# Editing a minibinder against a lipoprotein LPP20-like domain

The target was a lipoprotein LPP20-like domain-containing protein from Alphaproteobacteria.

Target sequence: MLSMMNGDRPATKDMAAVEAALDFTQAAQVEVPTITATGYAAVSAQPARSQTEKRLMAIRAARLSAYRDLTEQIHGMKISAQTTVIDAVVQNDSLRGQVKGVVRGARTVRINPMGSDTYEVVLEIDRDSIRRILSAARGA

Starting binder: SKLEKFEKRLKKAIKELKKAIKEEKKLEEKGNSSDEELEEALQEIIIDKILIALLKFKIEQLKNNQ

Predicted structure:
């Protein structure tokens, strides 16, 4: 499904965060905002016998939910003209591999129990991963 | 031409995104996919979406320079 929102002026919070991260990595002194995603899962919904196993499954399910949230946050992402360093990266045959590295570098920054039955997992793509993609453009 | 090369890559990336979405949906519908399989399928979707955005930026840049 590739249908997209027609919000071409005010970006959603998801798109604004991604665009800001990509726009500001060209400025050596500007701190790049991170992209975060959040997922939730209920312990009681997990198909396991022991409570310990249910909790582990809930954390994993919440992590998957966070990855789904991330797919929605970056849907239709726009990159501004201020990201000229990306030009060299795009010409490189390893572009997909570099993007894959950024995505695989997403880290779990929080695992929070919420009440007695829910876990929250927060994922983040950090500034160093985005900076590595843009730094590779200088080597091309 | 350079523009034609990037447009071809964009078409391929969009095709791969559609395939990745279909694969992720298929894994969820099975109900017995491992957490690793589901995570990798979601990662492929994310990778393709980012790649599409980068390629669209480059194509637009090339069009504006013509």
């Amino acid at each position: 499904m590739l249908s997209m929102m027609n919000g071409d002026r005010p970006a959603t919070k998801d798109m604004a965060a991604v665009e800001a991260a990509l726009d500001f990595t060209q400025a050596a002194q500007v701190e790049v905002p991170t992209i975060t995603a959040t997922g939730y899962a209920a312990v009681s919904a997990q198909p396991a016998r022991s409570q310990t196993e249910k909790r582990l499954m809930a954390i994993r399910a919440a992590r998957l939910s966070a990855y789904r949230d991330l797919t929605e946050q970056i849907h239709g992402m726009k990159i501004s003209a201020q990201t000229t360093v990306i030009d060299a990266v795009v010409q490189n045959d390893s572009l997909r591999g570099q993007v894959k590295g950024v995505v695989r570098g997403a880290r779990t920054v929080r695992i929070n129990p919420m009440g007695s039955d829910t876990y929250e997992v927060v994922l983040e793509i950090d500034r160093d991963s985005i900076r590595r993609i843009l730094s590779a453009a200088r080597g091309a | 031409s350079k523009l034609e090369k990037f447009e071809k890559r964009l078409k391929k990336a969009i095709k791969e995104l559609k395939k990745a979405i279909k694969e992720e949906k298929k894994l969820e519908e099975k109900g017995n996919s491992s957490d690793e399989e589901l995570e990798e399928a979601l990662q492929e979707i994310i990778i393709d979406k980012i790649l599409i955005a980068l390629l669209k930026f480059k194509i637009e840049q090339l069009k504006n320079n013509q």

All structures and effects on binding described here were predicted by computer, not measured.

## K to Y at position 49, K to N at position 58

This mutant was predicted to bind worse than the starting design. In the binder's second helix, K49 had hydrogen-bonded to the backbone of target T71 and rested against I74 and H75, while K58 had touched target V90. The mutant could not be placed reliably, and either edit could have been responsible.

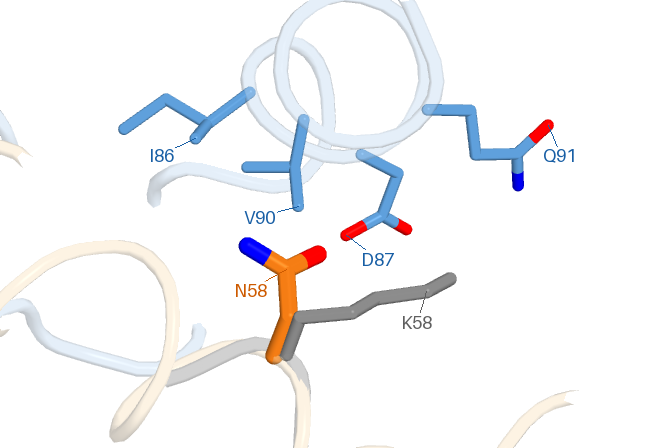
K to N at position 58, overlaid on the earlier pose near D87 and V90, with the old side chain gray, the new one orange and target residues blue. The close-ups each come from a single predicted structure, whose polar contacts are dashed; the text follows the consensus of the predictions, so the two can differ.

## I to K at position 47

The calculation disfavored this edit. On the second helix, I47 had nestled among target R96, V99, K100 and V103. Lysine gave no dependable pose, plausibly because it brought a positive charge between two others.

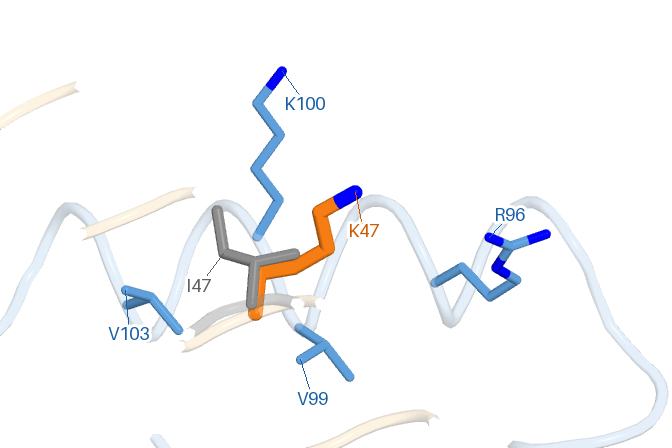
I to K at position 47, among target R96, V99, K100 and V103.

## K to E at position 18, L to F at 42, L to K at 55

Together these were predicted to bind more weakly. Binder F42 kept leucine's contacts with target Y67 and R68 and added L64, but binder Q43 stopped packing against Y67. The ring may have disturbed its neighbor, though nothing isolated it. Position 18, in the first helix, made no lasting contact, and 55 only grazed target V90.

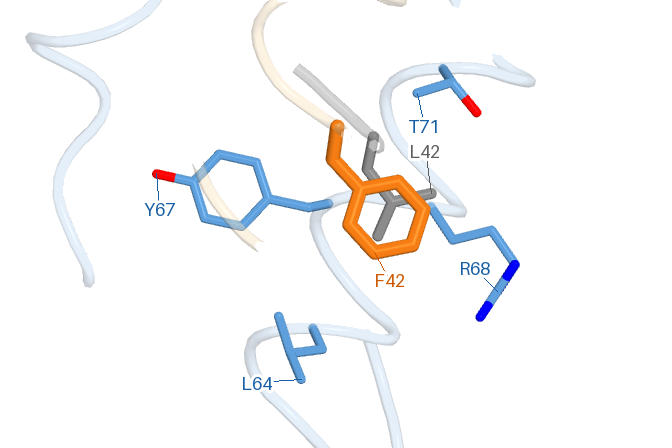
L to F at position 42, beside target L64, Y67 and R68.

## L to I at position 54

Isoleucine was superior by the score, and this mutant became the working design. Late in the second helix, L54 had touched target I79 and L95, whereas I54 touched only L95. The contacts did not explain the gain.

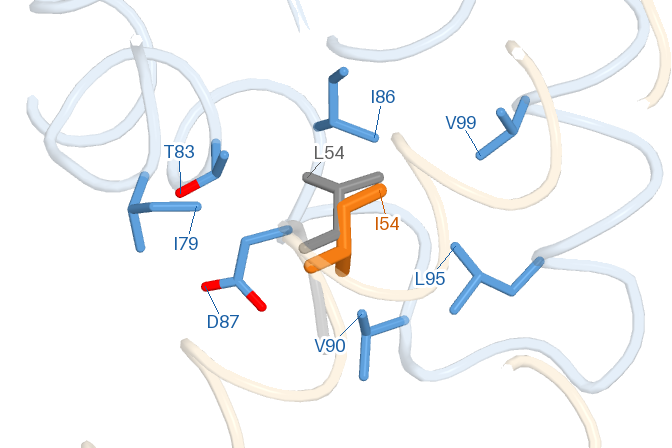
L to I at position 54, near target I79 and L95.

## K to M at position 49

Methionine was predicted to be highly damaging, and no trustworthy pose emerged. It has roughly lysine's reach but lacks the charged amino group, suggesting that the hydrogen bond to the backbone of target T71 mattered.

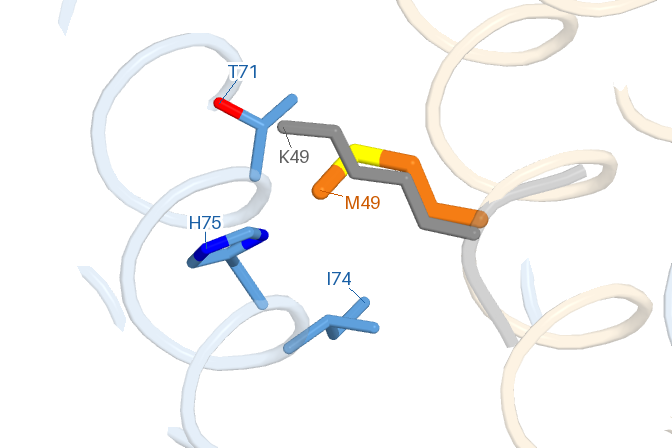
K to M at position 49, by target T71, I74 and H75.

## E to D at position 39

This mutant was predicted to bind far more weakly. Early in the second helix, E39 had formed a salt bridge with target R63 and both hydrogen-bonded to and packed against Y67. Aspartate, one carbon shorter, paired with R63 and R107 but lost Y67, and binder K49 lost its backbone hydrogen bond. Charge alone was apparently not enough.

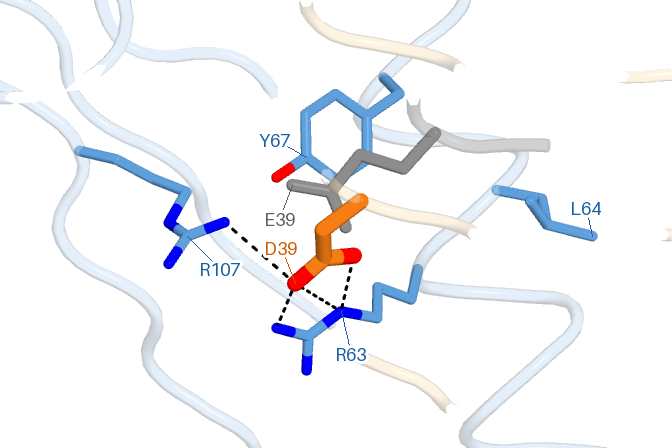
E to D at position 39, near target R63, Y67 and R107.

## D to Y at position 35, Q to D at 43, I to M at 50

The calculation strongly disfavored this trio and found no reliable pose. Along the second helix, D35 had paired with target R60, Q43 had hydrogen-bonded to Y67 and R104, and I50 had packed against I74 and V99. Losing those polar links could have hurt, but the edits could not be separated.

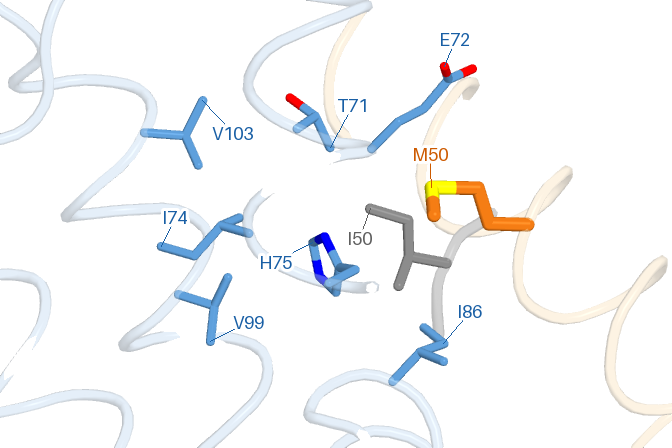
I to M at position 50, near target I74 and V99.

## L to I at position 42, Q to M at 43, E to D at 44

The mutant was inferior by the score and docked differently. Binder I42 lost leucine's hold on target Y67 and R68. M43 lay against Y67 and R104 but could not make glutamine's hydrogen bonds, and D44 kept a salt bridge to R104 while losing the one to R96. Any of these losses might have contributed.

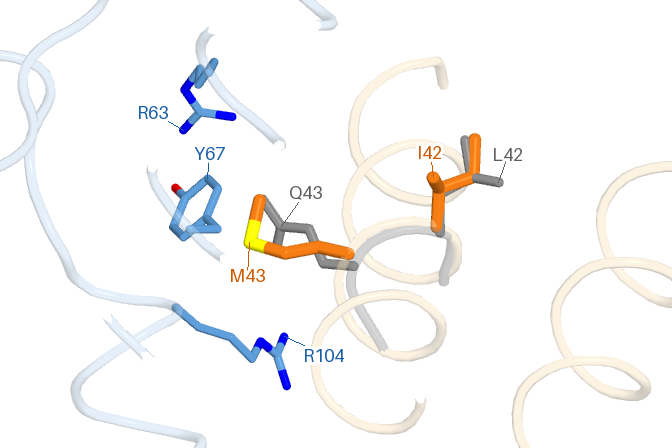
L to I at position 42 and Q to M at 43, near target Y67 and R104, with the old binder overlaid on the new pose.

## I to V at position 47

Valine was predicted to be tolerated, with essentially no change, so the working design kept isoleucine. The smaller side chain still reached target R96, V99, K100 and V103, suggesting that the extra carbon was dispensable. New contacts elsewhere, including a salt bridge from binder E44 to target K100, brought no net gain.

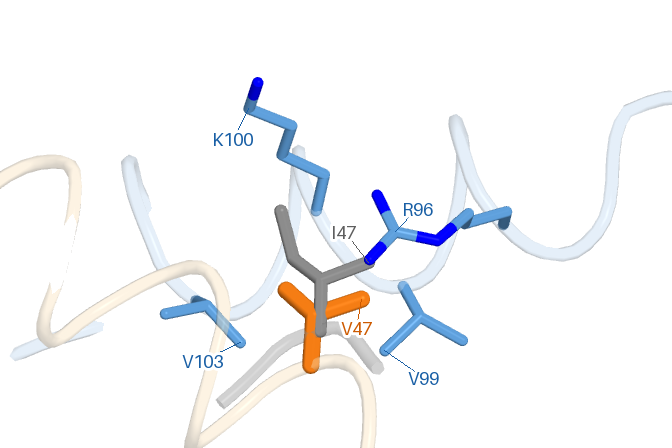
I to V at position 47, among target R96, V99, K100 and V103.

## I to V at position 46, I to V at 54, L to R at 55

This combination was predicted to bind worse. In the middle of the second helix, V46 retained target L70, T71 and V103 but lost Y67 and I74. Binder V54 traded target L95 for I79, and R55 merely brushed L95. Which change was costly remained unclear.

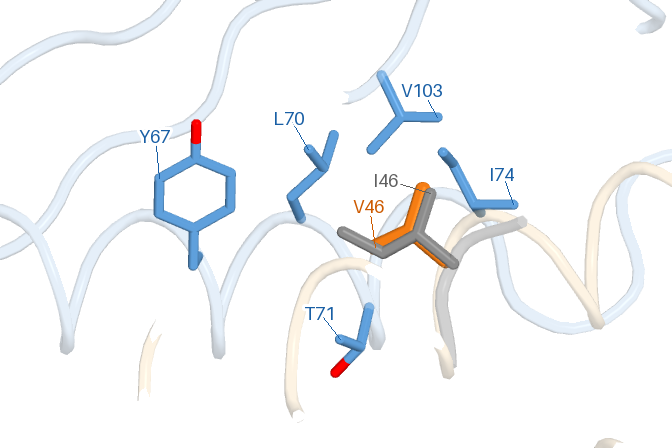
I to V at position 46, near target Y67, L70, T71, I74 and V103.

## K to A at position 49

Alanine was far inferior by the score and left no credible pose. It could neither reach target I74 and H75 nor donate a side-chain hydrogen bond to T71. Alongside the methionine result, this pointed to a need for lysine's long, charged side chain.

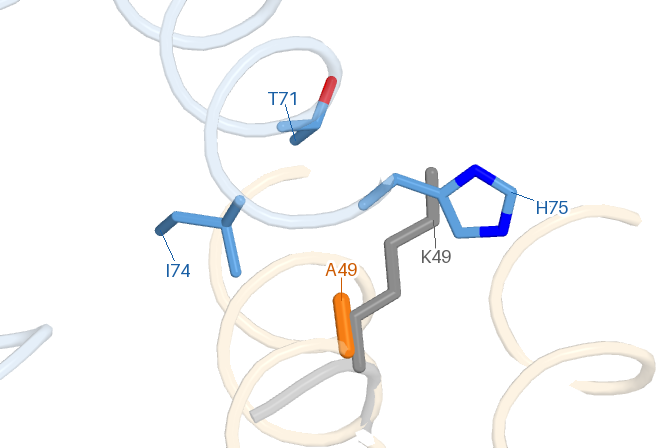
K to A at position 49, by target T71, I74 and H75.

## I to A at position 46, I to T at 47

The pair was predicted to bind more tightly, and both edits entered the working design. Binder A46 kept only target V103 from isoleucine's broad hydrophobic patch, while T47 kept R96, V99 and K100. In the first helix, K2 gained a salt bridge to target D87, and F6 and R9 engaged Q91. Smaller side chains may have let the binder settle differently, but neither edit was tested alone.

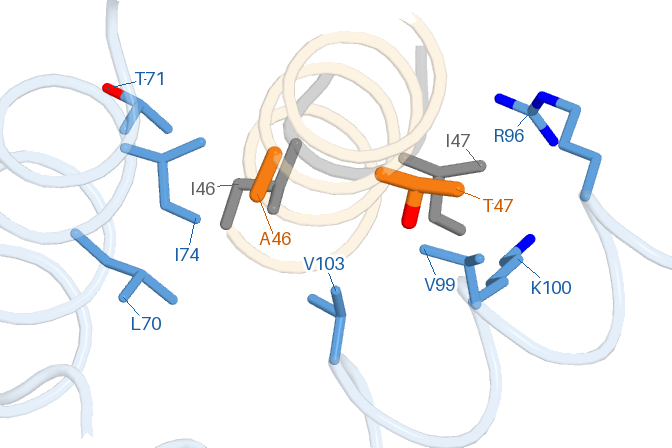
I to A at position 46 and I to T at 47, near target T71, R96, V99, K100 and V103.

## E to W at position 39, E to W at 44, K to H at 58

These edits were predicted to be severely damaging, with no dependable pose. Binder E39 had paired with target R63, E44 with R96 and K100, and K58 with D87. Bulky, largely uncharged rings probably suited these charged surroundings poorly, though their separate effects were unknown.

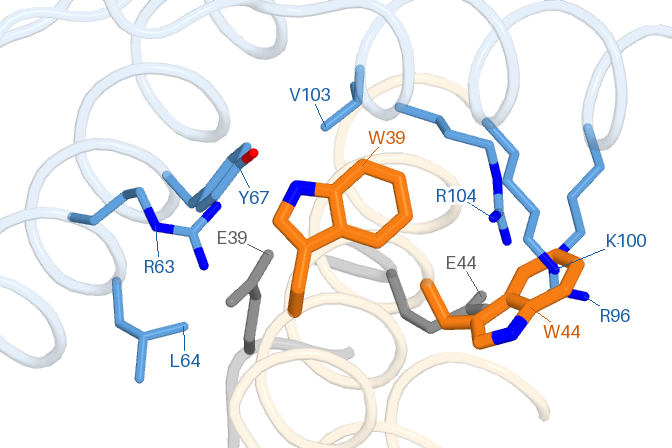
E to W at positions 39 and 44, near target R63, Y67, R96 and K100.

## I to M at position 50, A to V at 53, K to R at 58

The calculation favored this mutant, which became the working design. Binder M50 kept target I74, M77 and V99 and added I130, while V53 added I79 to alanine's contact with M77. R58 left target V85 and D87 to pack against L134 and hydrogen-bond to the backbone of I133 and L134. The first helix's recently gained contacts disappeared.

Fuller hydrophobic packing and the new backbone bonds plausibly helped, although no single edit could be credited. Methionine at 50 had also been in a disfavored trio, so its partners or the surrounding sequence evidently mattered.

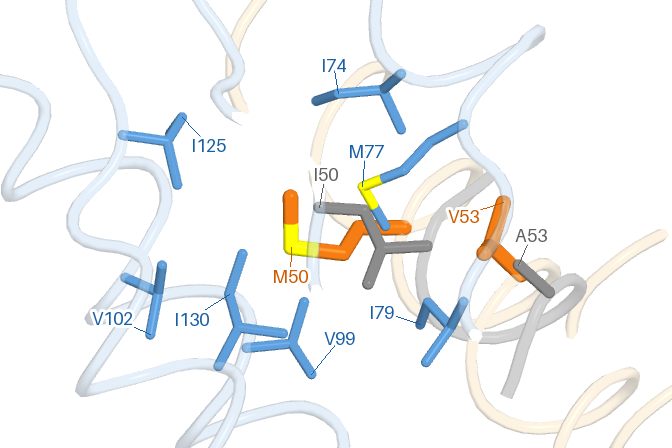
I to M at position 50 and A to V at 53, near target I74, M77, I79, V99 and I130.

## K to H at position 49, M to K at 50

Predicted binding was much worse, and the binder could not be placed with confidence. K49 had by now added a salt bridge to target E72 to its T71 hydrogen bond, and shorter histidine probably could not supply both. Lysine at 50 also put a charge where methionine had met hydrophobic side chains. Either edit could have been enough.

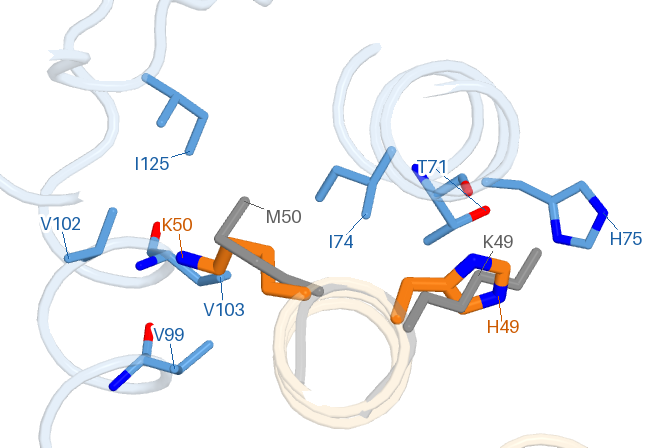
K to H at position 49 and M to K at 50, overlaid on the earlier pose near target T71, I74 and V99.

## R to K at position 9, E to D at 39, T to N at 47

This set was heavily disfavored by the calculation and yielded no reliable pose. Binder R9 had touched target N92, E39 had held R63 and Y67, and T47 had lain against R96, V99 and K100. Aspartate at 39 was the likeliest cause, having been predicted to be very damaging alone.

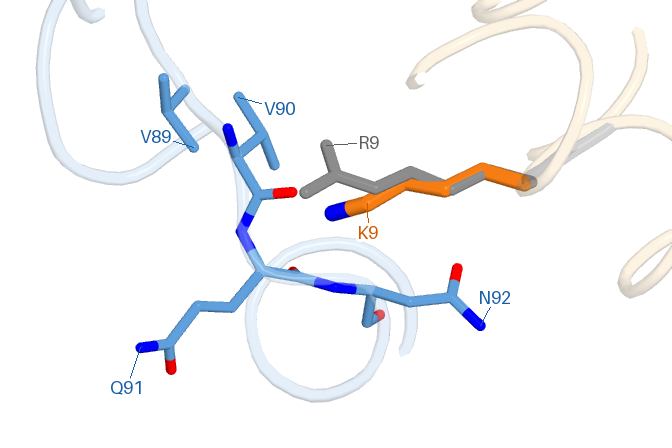
R to K at position 9, overlaid on the earlier pose near target Q91 and N92.

## R to I at position 9, E to D at 24, Q to N at 61

The mutant was predicted to bind more weakly, in a shifted pose. Binder I9 lost target N92, and N61, late in the second helix, only skimmed V85, where glutamine had packed. Binder D24, in the first helix, formed a salt bridge with the target's R9, whereas E24 had grazed R68. Binder R58 also lost its hydrogen bond to target I133, so the cost may have come from the shift as a whole.

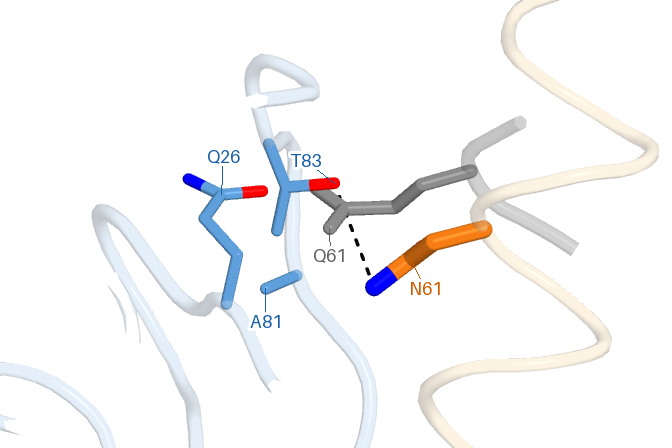
Q to N at position 61, near target Q26, A81 and T83, with the old binder overlaid on the new pose.

## What the predictions favor

The best design carried A46, T47, M50, V53, I54 and R58. It was predicted to bind far better than the start, with a confidently modelled interface.

Final binder: SKLEKFEKRLKKAIKELKKAIKEEKKLEEKGNSSDEELEEALQEIATDKMLIVILKFRIEQLKNNQ

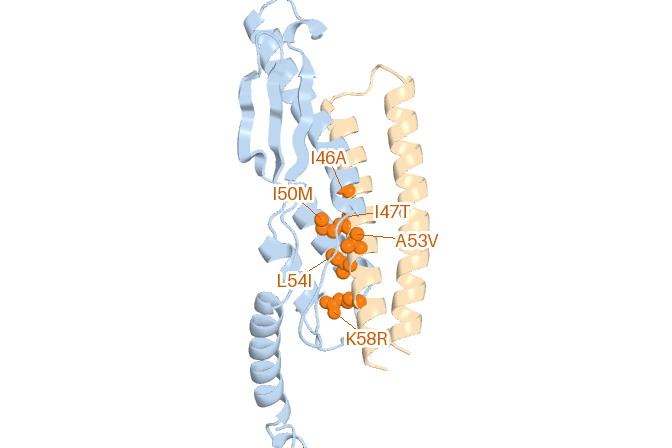
The final complex, with the target pale blue, the binder pale orange and side chains that differ from the start as orange spheres.

The binder's second helix carried most of the interface. The predictions most clearly favor keeping lysine at 49, for target T71 and E72, and full-length glutamate at 39, for target R63 and Y67. With less direct evidence, they favor acidic side chains at 35 and 44 facing the target's basic residues, and L42 and Q43 against target Y67.

Further along, they favor isoleucine over leucine at 54. As groups, they favor small side chains at 46 and 47, and hydrophobic M50 and V53 around target M77 together with R58 reaching the backbone of target I133 and L134. They argue against replacing K49, shortening E39 or putting lysine at 47 and, more tentatively, against a charge at 50 or bulky rings in place of the salt-bridging acids.